Nanobody substitutions against a DUF4296 domain-containing protein

A tryptophan, the only one in the target, sits among phenylalanines and tyrosines in a largely helical site on a DUF4296 domain-containing protein from Ignavibacteria. The binder was a nanobody. Every structure and binding effect described here was computed, and none was measured.

Target sequence: MNRFSFKFLFPLLMITSYILSSCSEEEVIPEENFIHIYVDLMIAQDTTRVNPLPLDSLKEIVFTKHNITSELYDKTIAKYNSLPEAWEEFFEKAIAYLEELKTKKD

Starting nanobody: QVQLQESGGGLVQAGGSLRLSCAASGNIVIGNPKGWYRQAPGKERELVASITFTGRTNYADSVKGRFTISRDNAKNTVYLQMNSLKPEDTAVYYCAANGDPLVFIPLLSPSDADYWGQGTQVTVSS

The predicted pose of the binder on its target:
């Protein structure tokens, strides 16, 4: 009777750890970074009102600054589009961040 | 489902006022670029007013000083207050939005908008 079930428990624990660590739910931009990226894009568009740069050019500048890809950006948007109330909470925080930046500019 | 619902159109005498409302639902959110366009019979659809996430506004020259765009973030609703209306303001008014909620651009042409409401008729009699 092997109780060293310990040997059997180790493989089971290793398999369970593999399942947990292989979760790819983290393939979106973390919310704090996402807020900063969004606000940076909005400020960049606002700054170029008279002769605006093409949208793709503004995205390239901001995504390079934040070291993200268009694919990751699109995946993040798709996740937020699929969640009830996710955008409402996001934009409340983004508005607060924008107002914080405005007061620091003084 | 993405939906923009306009309301507040109607018949008004010249010099009068109307307030249009556009309620957004589905995947259209507070941060999406939103604006008002209008199309008179036989004319191309033109920008009337737009509002950025930062709250900055853009107006067609023909409506500056008479129309005011605003928003209510809690209701995900955009408004167009139209004062001192003229017969040449007669048109179908459309609420429009960009499809990318993380990019706000001034809605300068119809090609900048991905979503459209059904439109609401505004008729200004002389």
């Amino acid at each position: 009777m092997n109780r060293f079930s310990f040997k059997f428990l180790f493989p089971l624990l290793m398999i369970t750890s593999y399942i947990l660590s292989s979760c790819s739910e983290e393939e979106v931009i973390p919310e704090e970074n996402f807020i900063h990226i969004y606000v940076d894009l909005m400020i960049a568009q606002d700054t170029t009102r008279v002769n605006p740069l093409p949208l793709d050019s503004l995205k390239e500048i901001v995504f390079t600054k934040h070291n993200i890809t268009s694919e990751l950006y699109d995946k993040t948007i798709a996740k937020y589009n699929s969640l009830p109330e996710a955008w409402e909470e996001f934009f409340e925080k983004a508005i607060a961040y924008l107002e914080e930046l405005k007061t620091k500019k003084d | 489902q993405v939906q923009l619902q306009e309301s507040g159109g109607g018949l008004v005498q010249a010099g009068g006022s109307l307030r249009l409302s556009c309620a957004a639902s589905g995947n259209i959110v507070i941060g999406n670029p939103k604006g008002w366009y209008r199309q008179a019979p036989g004319k191309e659809r033109e920008l009337v007013a737009s509002i950025t996430f930062t709250g900055r506004t853009n107006y067609a020259d023909s409506v500056k000083g008479r129309f005011t765009i605003s928003r209510d973030n809690a209701k995900n609703t955009v408004y167009l207050q139209m004062n001192s209306l003229k017969p040449e303001d007669t048109a179908v008014y459309y609420c429009a939005a960009n499809g990318d909620p993380l990019v706000f651009i001034p809605l300068l042409s119809p090609s900048d908008a991905d979503y459209w409401g059904q439109g609401t008729q505004v008729t200004v009699s002389s």

Numbering runs sequentially along each chain rather than following an antibody scheme. Substitutions, spelled out in full, belong to the binder, and three-letter names belong to the target unless marked otherwise. Each variant was built on the best design so far.

Variant 1. In CDR3, phenylalanine 104 went to proline and isoleucine 105 to arginine. The starting design had no reliable placement, so neither old residue had known contacts. The predicted outcome was an improvement, and both substitutions were kept. The proline packed against Met42 and hydrogen-bonded through its backbone to Gln45, which the arginine grazed. Proline may have stiffened the loop usefully, though the two effects were not separated.

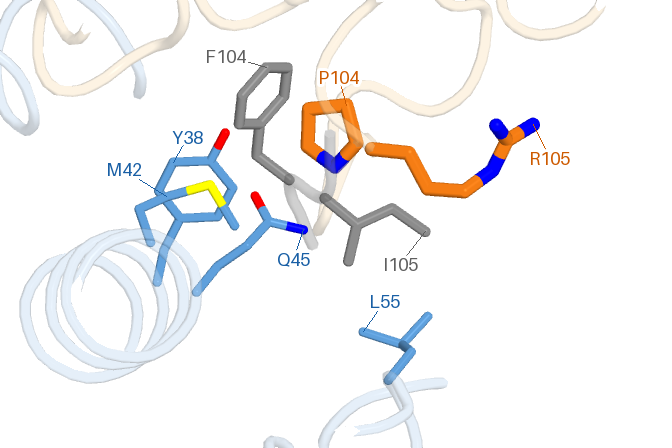
Phenylalanine 104 to proline and isoleucine 105 to arginine near Met42 and Gln45, with old side chains gray, new ones orange and target residues blue. Throughout, dashed lines are the polar contacts of just the one model drawn; the discussion ignores those that don't recur across predictions.

Variant 2. Phenylalanine 53 in CDR2 went to methionine, and proline 106 in CDR3 to aspartate. The phenylalanine had lain against Tyr38, Val39, Met42, Ala94, Ile95 and Leu98, while the proline brushed Gln45. The computed call was much worse. No dependable complex emerged, perhaps because flexible methionine filled that greasy patch poorly, or because the loop needed its proline.

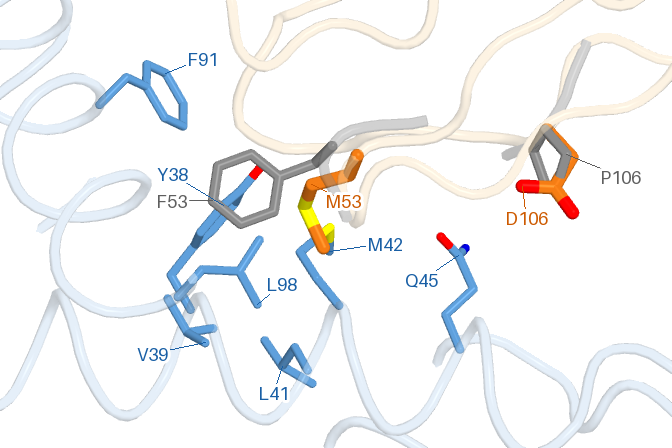
Phenylalanine 53 to methionine and proline 106 to aspartate on the earlier pose, with Tyr38, Met42 and Gln45.

Variant 3. Valine 29 in CDR1, which rested on Trp87 and Phe91, went to serine, and phenylalanine 53, on its hydrophobic patch, to glutamate. Predicted binding declined sharply, and the nanobody could not be placed with confidence. Both substitutions put polar groups where nonpolar ones had packed, and burying a charge would probably be especially costly.

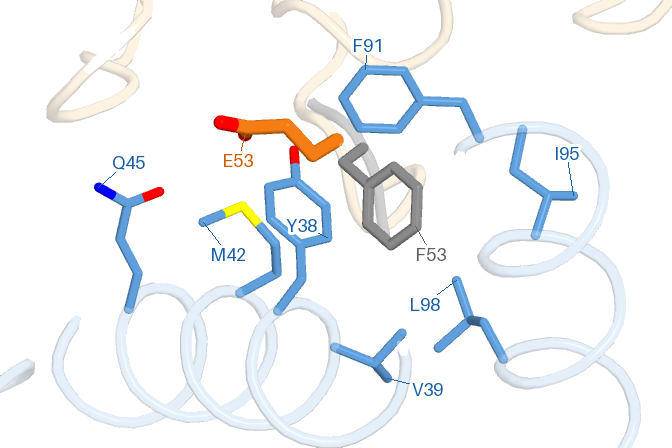
Phenylalanine 53 to glutamate on the earlier pose, with Tyr38, Met42 and Ile95.

Variant 4. Threonine 54 in CDR2 went to lysine, and valine 103 in CDR3 to glutamate. The threonine had touched Met42, Ile43 and Asp46, with hydrogen bonds to Asp46 and, through its backbone, Lys102. The valine had contacted Leu41, Met42 and Leu55. Against the best design so far, the pair conferred greatly diminished predicted binding. No clear pose remained, plausibly because long charged side chains suited neither largely nonpolar spot.

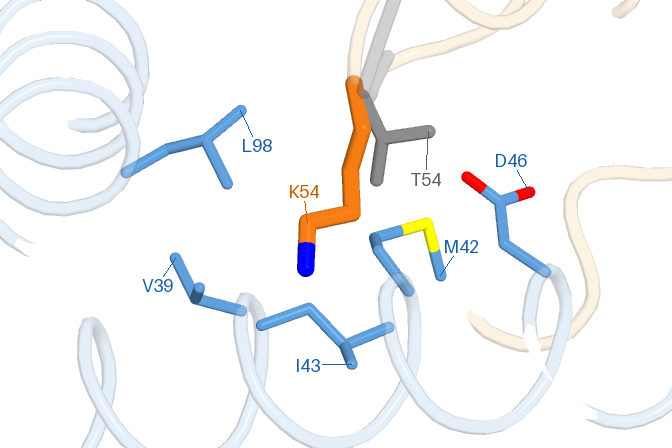
Threonine 54 to lysine on the earlier pose, with Met42, Ile43 and Asp46.

Variant 5. Threonine 52 in CDR2, just reaching Asp46, went to histidine, and proline 104, against Met42 and Gln45, to glutamine. This variant showed far poorer modelled binding and no settled placement. Histidine may have crowded its position, or glutamine may have loosened CDR3.

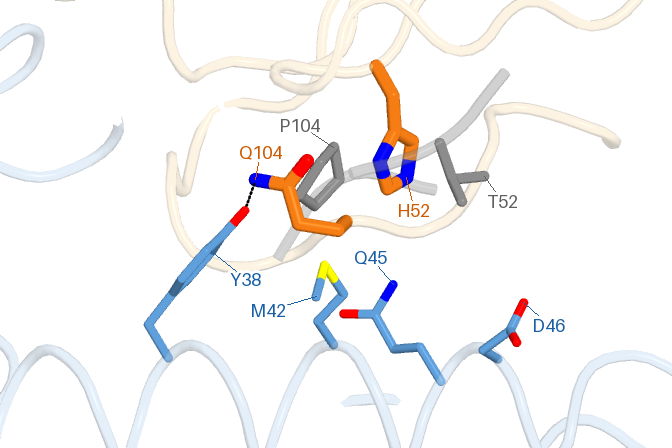
Proline 104 to glutamine and threonine 52 to histidine, with Met42, Gln45 and Asp46.

Variant 6. Isoleucine 30 in CDR1, against Phe91 and Ile95, went to histidine, and leucine 102 in CDR3, against Ile77 and Trp87, to valine. The pair did essentially nothing to predicted binding and was not kept. The histidine met Glu88 and Phe91, and the valine met Lys59 and Tyr73, with a backbone hydrogen bond to the latter. Binder Val29 left Trp87 and Phe91, and binder Arg56 lost a hydrogen bond to the Asp46 backbone. Gains and losses apparently balanced.

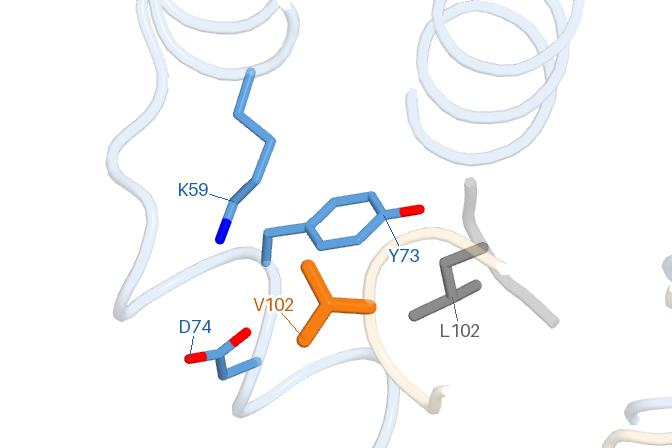
Leucine 102 to valine, the old binder laid onto the new pose, with Lys59 and Tyr73.

Variant 7. Phenylalanine 53, on the patch around Met42 and Ile95, went to tyrosine, and leucine 102, against Ile77 and Trp87, again to valine. The predicted outcome was a heavy loss, with no trustworthy pose. Since the valine had been tolerated in variant 6, suspicion fell on tyrosine's hydroxyl, which may have lacked room or a polar partner.

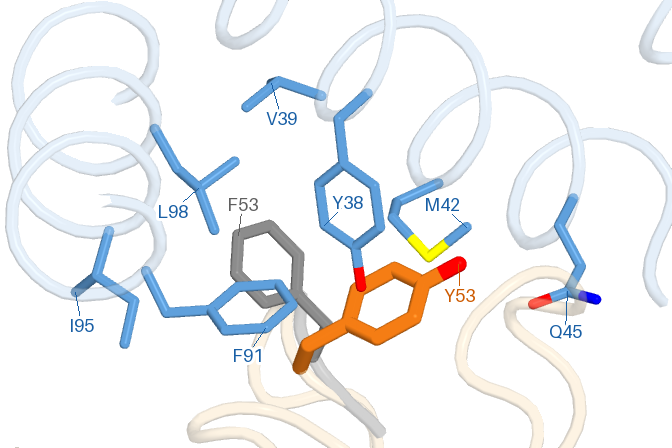
Phenylalanine 53 to tyrosine on the earlier pose, with Tyr38, Met42 and Ile95.

Variant 8. Threonine 52, at the edge of Asp46, went to isoleucine. Threonine 54, which touched Met42 and Ile43 and hydrogen-bonded to Asp46 and Lys102, went to valine. The computed call was much better, and both were carried forward. The isoleucine still only skimmed Asp46, while the valine kept the packing and the backbone bond to Lys102 but lost the bond to Asp46. Binder Val29 left Trp87, and binder Arg56 lost its bond to the Asp46 backbone. These contacts did not explain the gain.

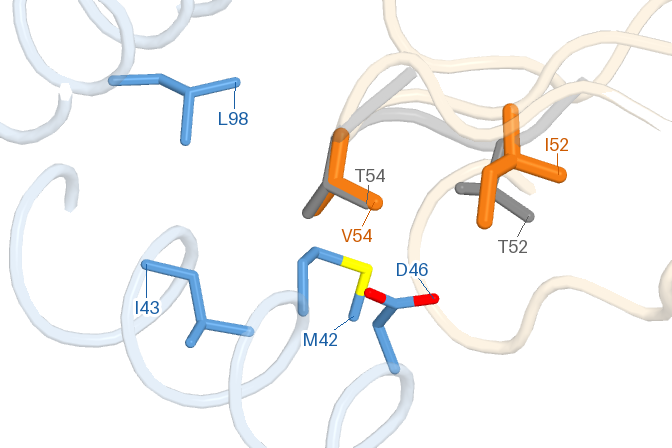
Threonine 54 to valine and threonine 52 to isoleucine, with Met42, Ile43 and Asp46.

Variant 9. Isoleucine 30, now against Phe91 and Glu92, went to arginine, and leucine 102, against Tyr38, Ile77 and Trp87, to valine. Predicted binding declined. The arginine formed a salt bridge with Glu88 and binder Ile52 settled against Asp46, but the valine only grazed Tyr38, Tyr73 and Ile77. Binder Pro101 lost Phe91 and its backbone bond to Tyr38. The salt bridge seemingly could not repay the lost aromatic packing.

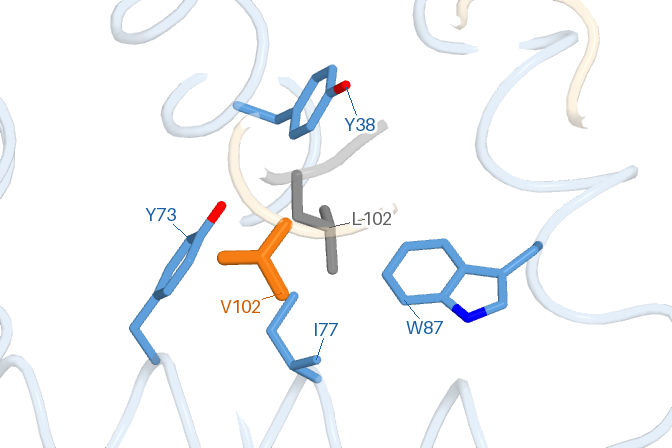
Leucine 102 to valine, with Tyr38, Ile77 and Trp87.

Variant 10. In CDR1, valine 29, against Phe91, went to phenylalanine, and glycine 31, lightly touching Tyr38 and Phe91, to arginine. Relative to the best design so far, the pair conferred much weaker predicted binding. The placement became uncertain, possibly because the larger side chains found too little room beside the target's rings.

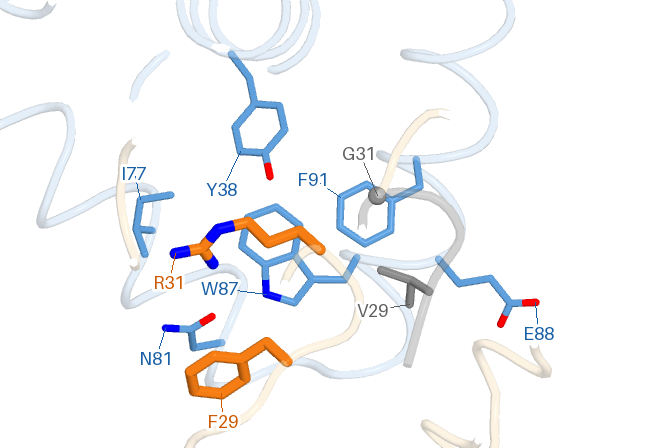
Glycine 31 to arginine and valine 29 to phenylalanine, with Tyr38, Trp87 and Phe91.

Variant 11. Glycine 31, near Tyr38 and Phe91, went to valine, and phenylalanine 53, on its hydrophobic patch, to serine. This variant showed far poorer computed binding and no credible pose. Serine probably left the patch uncovered, and valine may have strained a backbone suited to glycine.

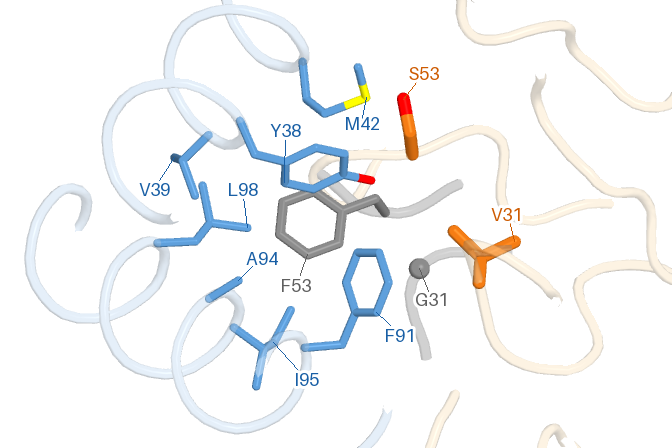
Phenylalanine 53 to serine and glycine 31 to valine on the earlier pose, with Tyr38, Met42 and Phe91.

Variant 12. Phenylalanine 53, spanning the patch from Tyr38 to Leu98, went to leucine, and leucine 102, against Tyr38, Ile77 and Trp87, to isoleucine. The pair greatly reduced predicted binding, leaving no reliable complex. Both replacements were hydrophobic, so shape probably mattered at one position or both.

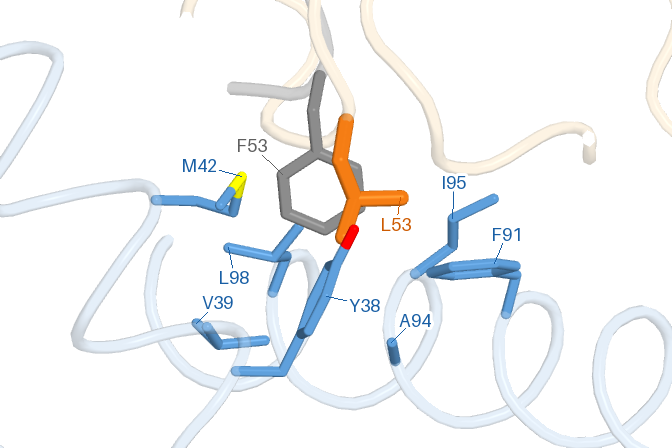
Phenylalanine 53 to leucine, with Tyr38, Met42 and Leu98.

Variant 13. Valine 54, against Met42, Ile43 and Asp46 and backbone-bonded to Lys102, went back to threonine. Leucine 108 in CDR3, with no steady target contact, went to arginine. The predicted outcome was an improvement, and both were kept. The pose shifted, leaving the threonine just touching Met42 and the arginine without a steady partner. Binder Asn27 gained Asn81, binder Val29 traded Phe91 for Trp87, and binder Phe53 traded Tyr38 and Val39 for Phe91. The benefit may have come from this reseating, since neither new side chain did much directly.

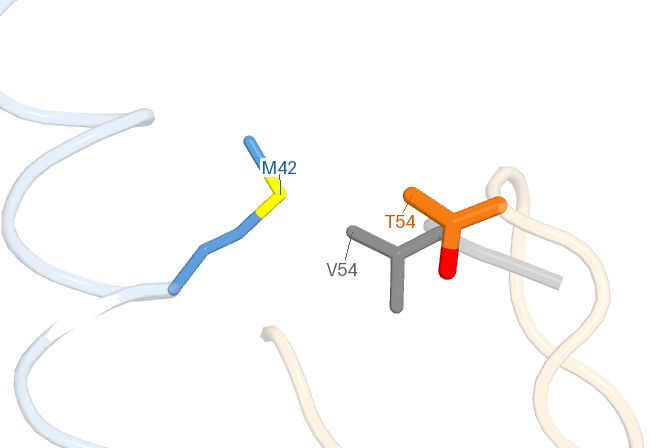
Valine 54 to threonine, the old binder laid onto the new pose, with Met42.

Variant 14. In CDR3, aspartate 100 went to asparagine and proline 101 to alanine. The aspartate had made a salt bridge with Lys59 and both packed on and hydrogen-bonded to Tyr73, while the proline lay against Ile77 and Trp87. The computed call was much worse, with no firm placement. Losing the charge, the ring or both could account for it.

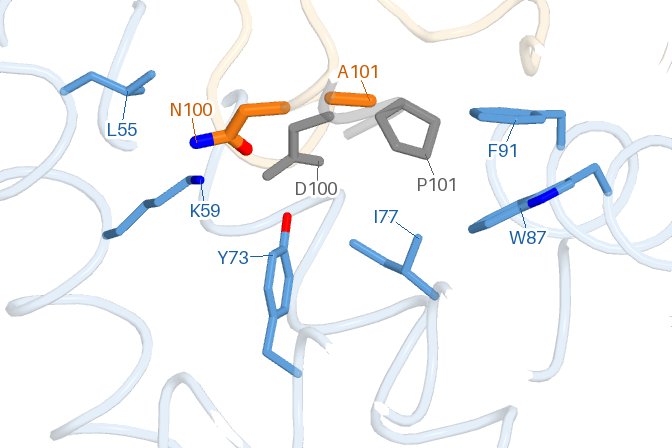
Proline 101 to alanine and aspartate 100 to asparagine on the earlier pose, with Lys59, Tyr73 and Trp87.

Variant 15. Asparagine 27 in CDR1, against Asn81, went to threonine. Arginine 56 in CDR2, salt-bridged to Asp46 though close to the like-charged Arg49, went to tryptophan. Predicted binding fell steeply, and no convincing pose was found. Tryptophan could not replace the salt bridge, which perhaps outweighed any relief from repulsion.

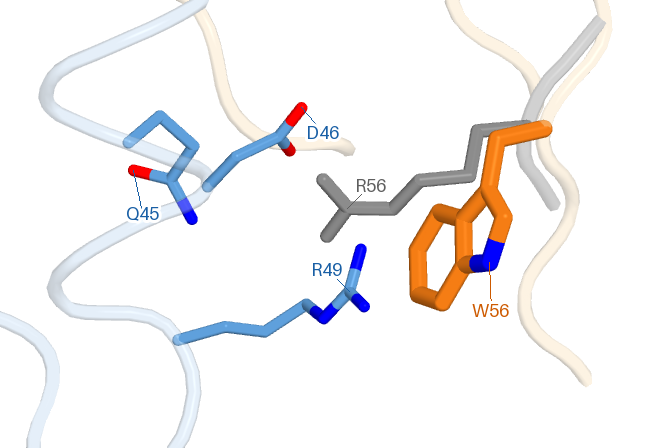
Arginine 56 to tryptophan on the earlier pose, with Asp46 and Arg49.

Variant 16. Proline 101, against Ile77 and Trp87, went to leucine, and proline 104, against Leu41, Met42 and Gln45, to isoleucine. Compared with the best design so far, the pair conferred greatly diminished modelled binding and no clear placement. Both positions stayed nonpolar, suggesting that proline's compactness or backbone restraint mattered.

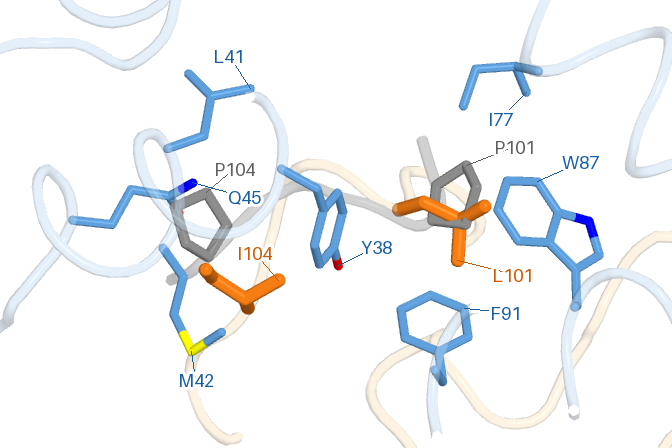
Proline 104 to isoleucine and proline 101 to leucine, with Met42, Ile77 and Trp87.

Variant 17. Aspartate 100, paired with Lys59 and Tyr73, went to glutamine. Arginine 105, which lay along Gln45 and hydrogen-bonded to it and the Leu53 backbone, went to phenylalanine. This variant showed much poorer predicted binding, without a dependable pose. Glutamine lacks the charge and phenylalanine the hydrogen-bond donors, so two polar anchors were probably lost together.

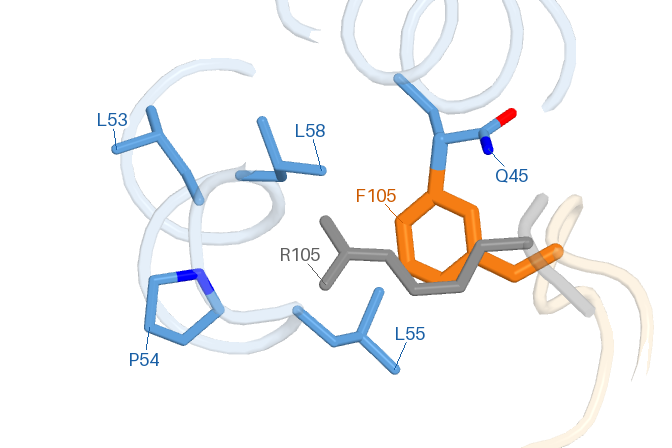
Arginine 105 to phenylalanine, with Gln45 and Leu53.

Variant 18. Valine 103 in CDR3, against Leu55, went to tyrosine, and proline 104, against Leu41, Met42 and Gln45, to isoleucine. The pair sharply reduced predicted binding. The tyrosine still met Leu55, and the isoleucine kept Met42 and Gln45, adding a backbone bond to the latter, but the pose shifted. Binder Leu102 gained a backbone bond to Gln45 yet lost Phe90 and Phe91, and binder Arg105 lost its bond to Gln45. The added bulk may have lifted the loop out of the aromatic cluster.

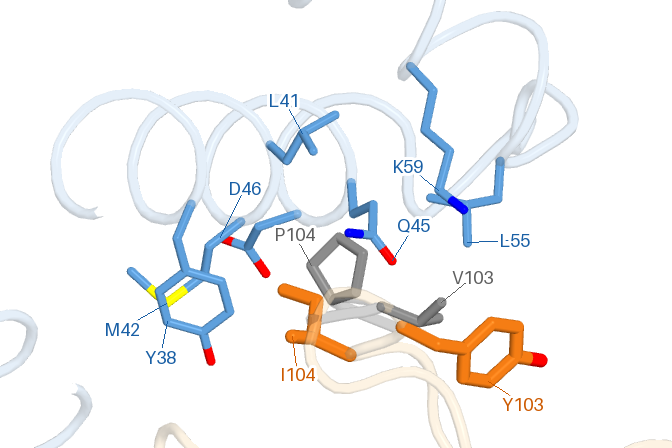
Proline 104 to isoleucine and valine 103 to tyrosine, with Met42, Gln45 and Leu55.

Variant 13 was the overall best, with a confidently modelled interface and far better predicted binding than the start. It carried threonine 52 to isoleucine, phenylalanine 104 to proline, isoleucine 105 to arginine and leucine 108 to arginine.

Final nanobody: QVQLQESGGGLVQAGGSLRLSCAASGNIVIGNPKGWYRQAPGKERELVASIIFTGRTNYADSVKGRFTISRDNAKNTVYLQMNSLKPEDTAVYYCAANGDPLVPRPLRSPSDADYWGQGTQVTVSS

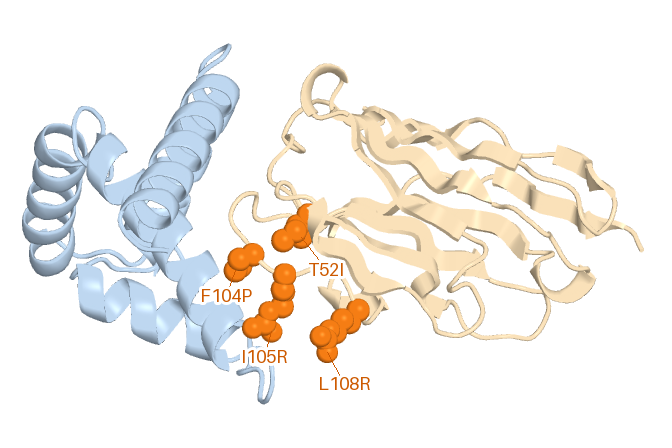
The whole final complex, with the target pale blue, the binder pale orange and side chains that differ from the start as orange spheres.

Because substitutions came in pairs, the preferences at single positions are inferences. The predictions favored a CDR3 with compact hydrophobic side chains. Binder Leu102 sat among Phe34, Tyr38, Tyr73, Trp87, Phe90 and Phe91, flanked by binder Pro101 on Ile77 and Trp87, binder Val103 on Leu55, and binder Pro104 on Leu41, Met42 and Gln45. Binder Val29 and Ile30 added cover for Trp87 and Phe91. Binder Phe53 lay on Phe91 and Ile95, and every variant that replaced it fared far worse.

Around this core, the predictions favored an acid at binder position 100 for Lys59 and Tyr73, and arginines at 56 for Asp46 and at 105 for Gln45 and the Leu53 backbone. They argued against charges on the hydrophobic patches, added bulk at binder positions 31 and 103, replacing the prolines at 101 and 104, and trading aromatic packing for a peripheral salt bridge.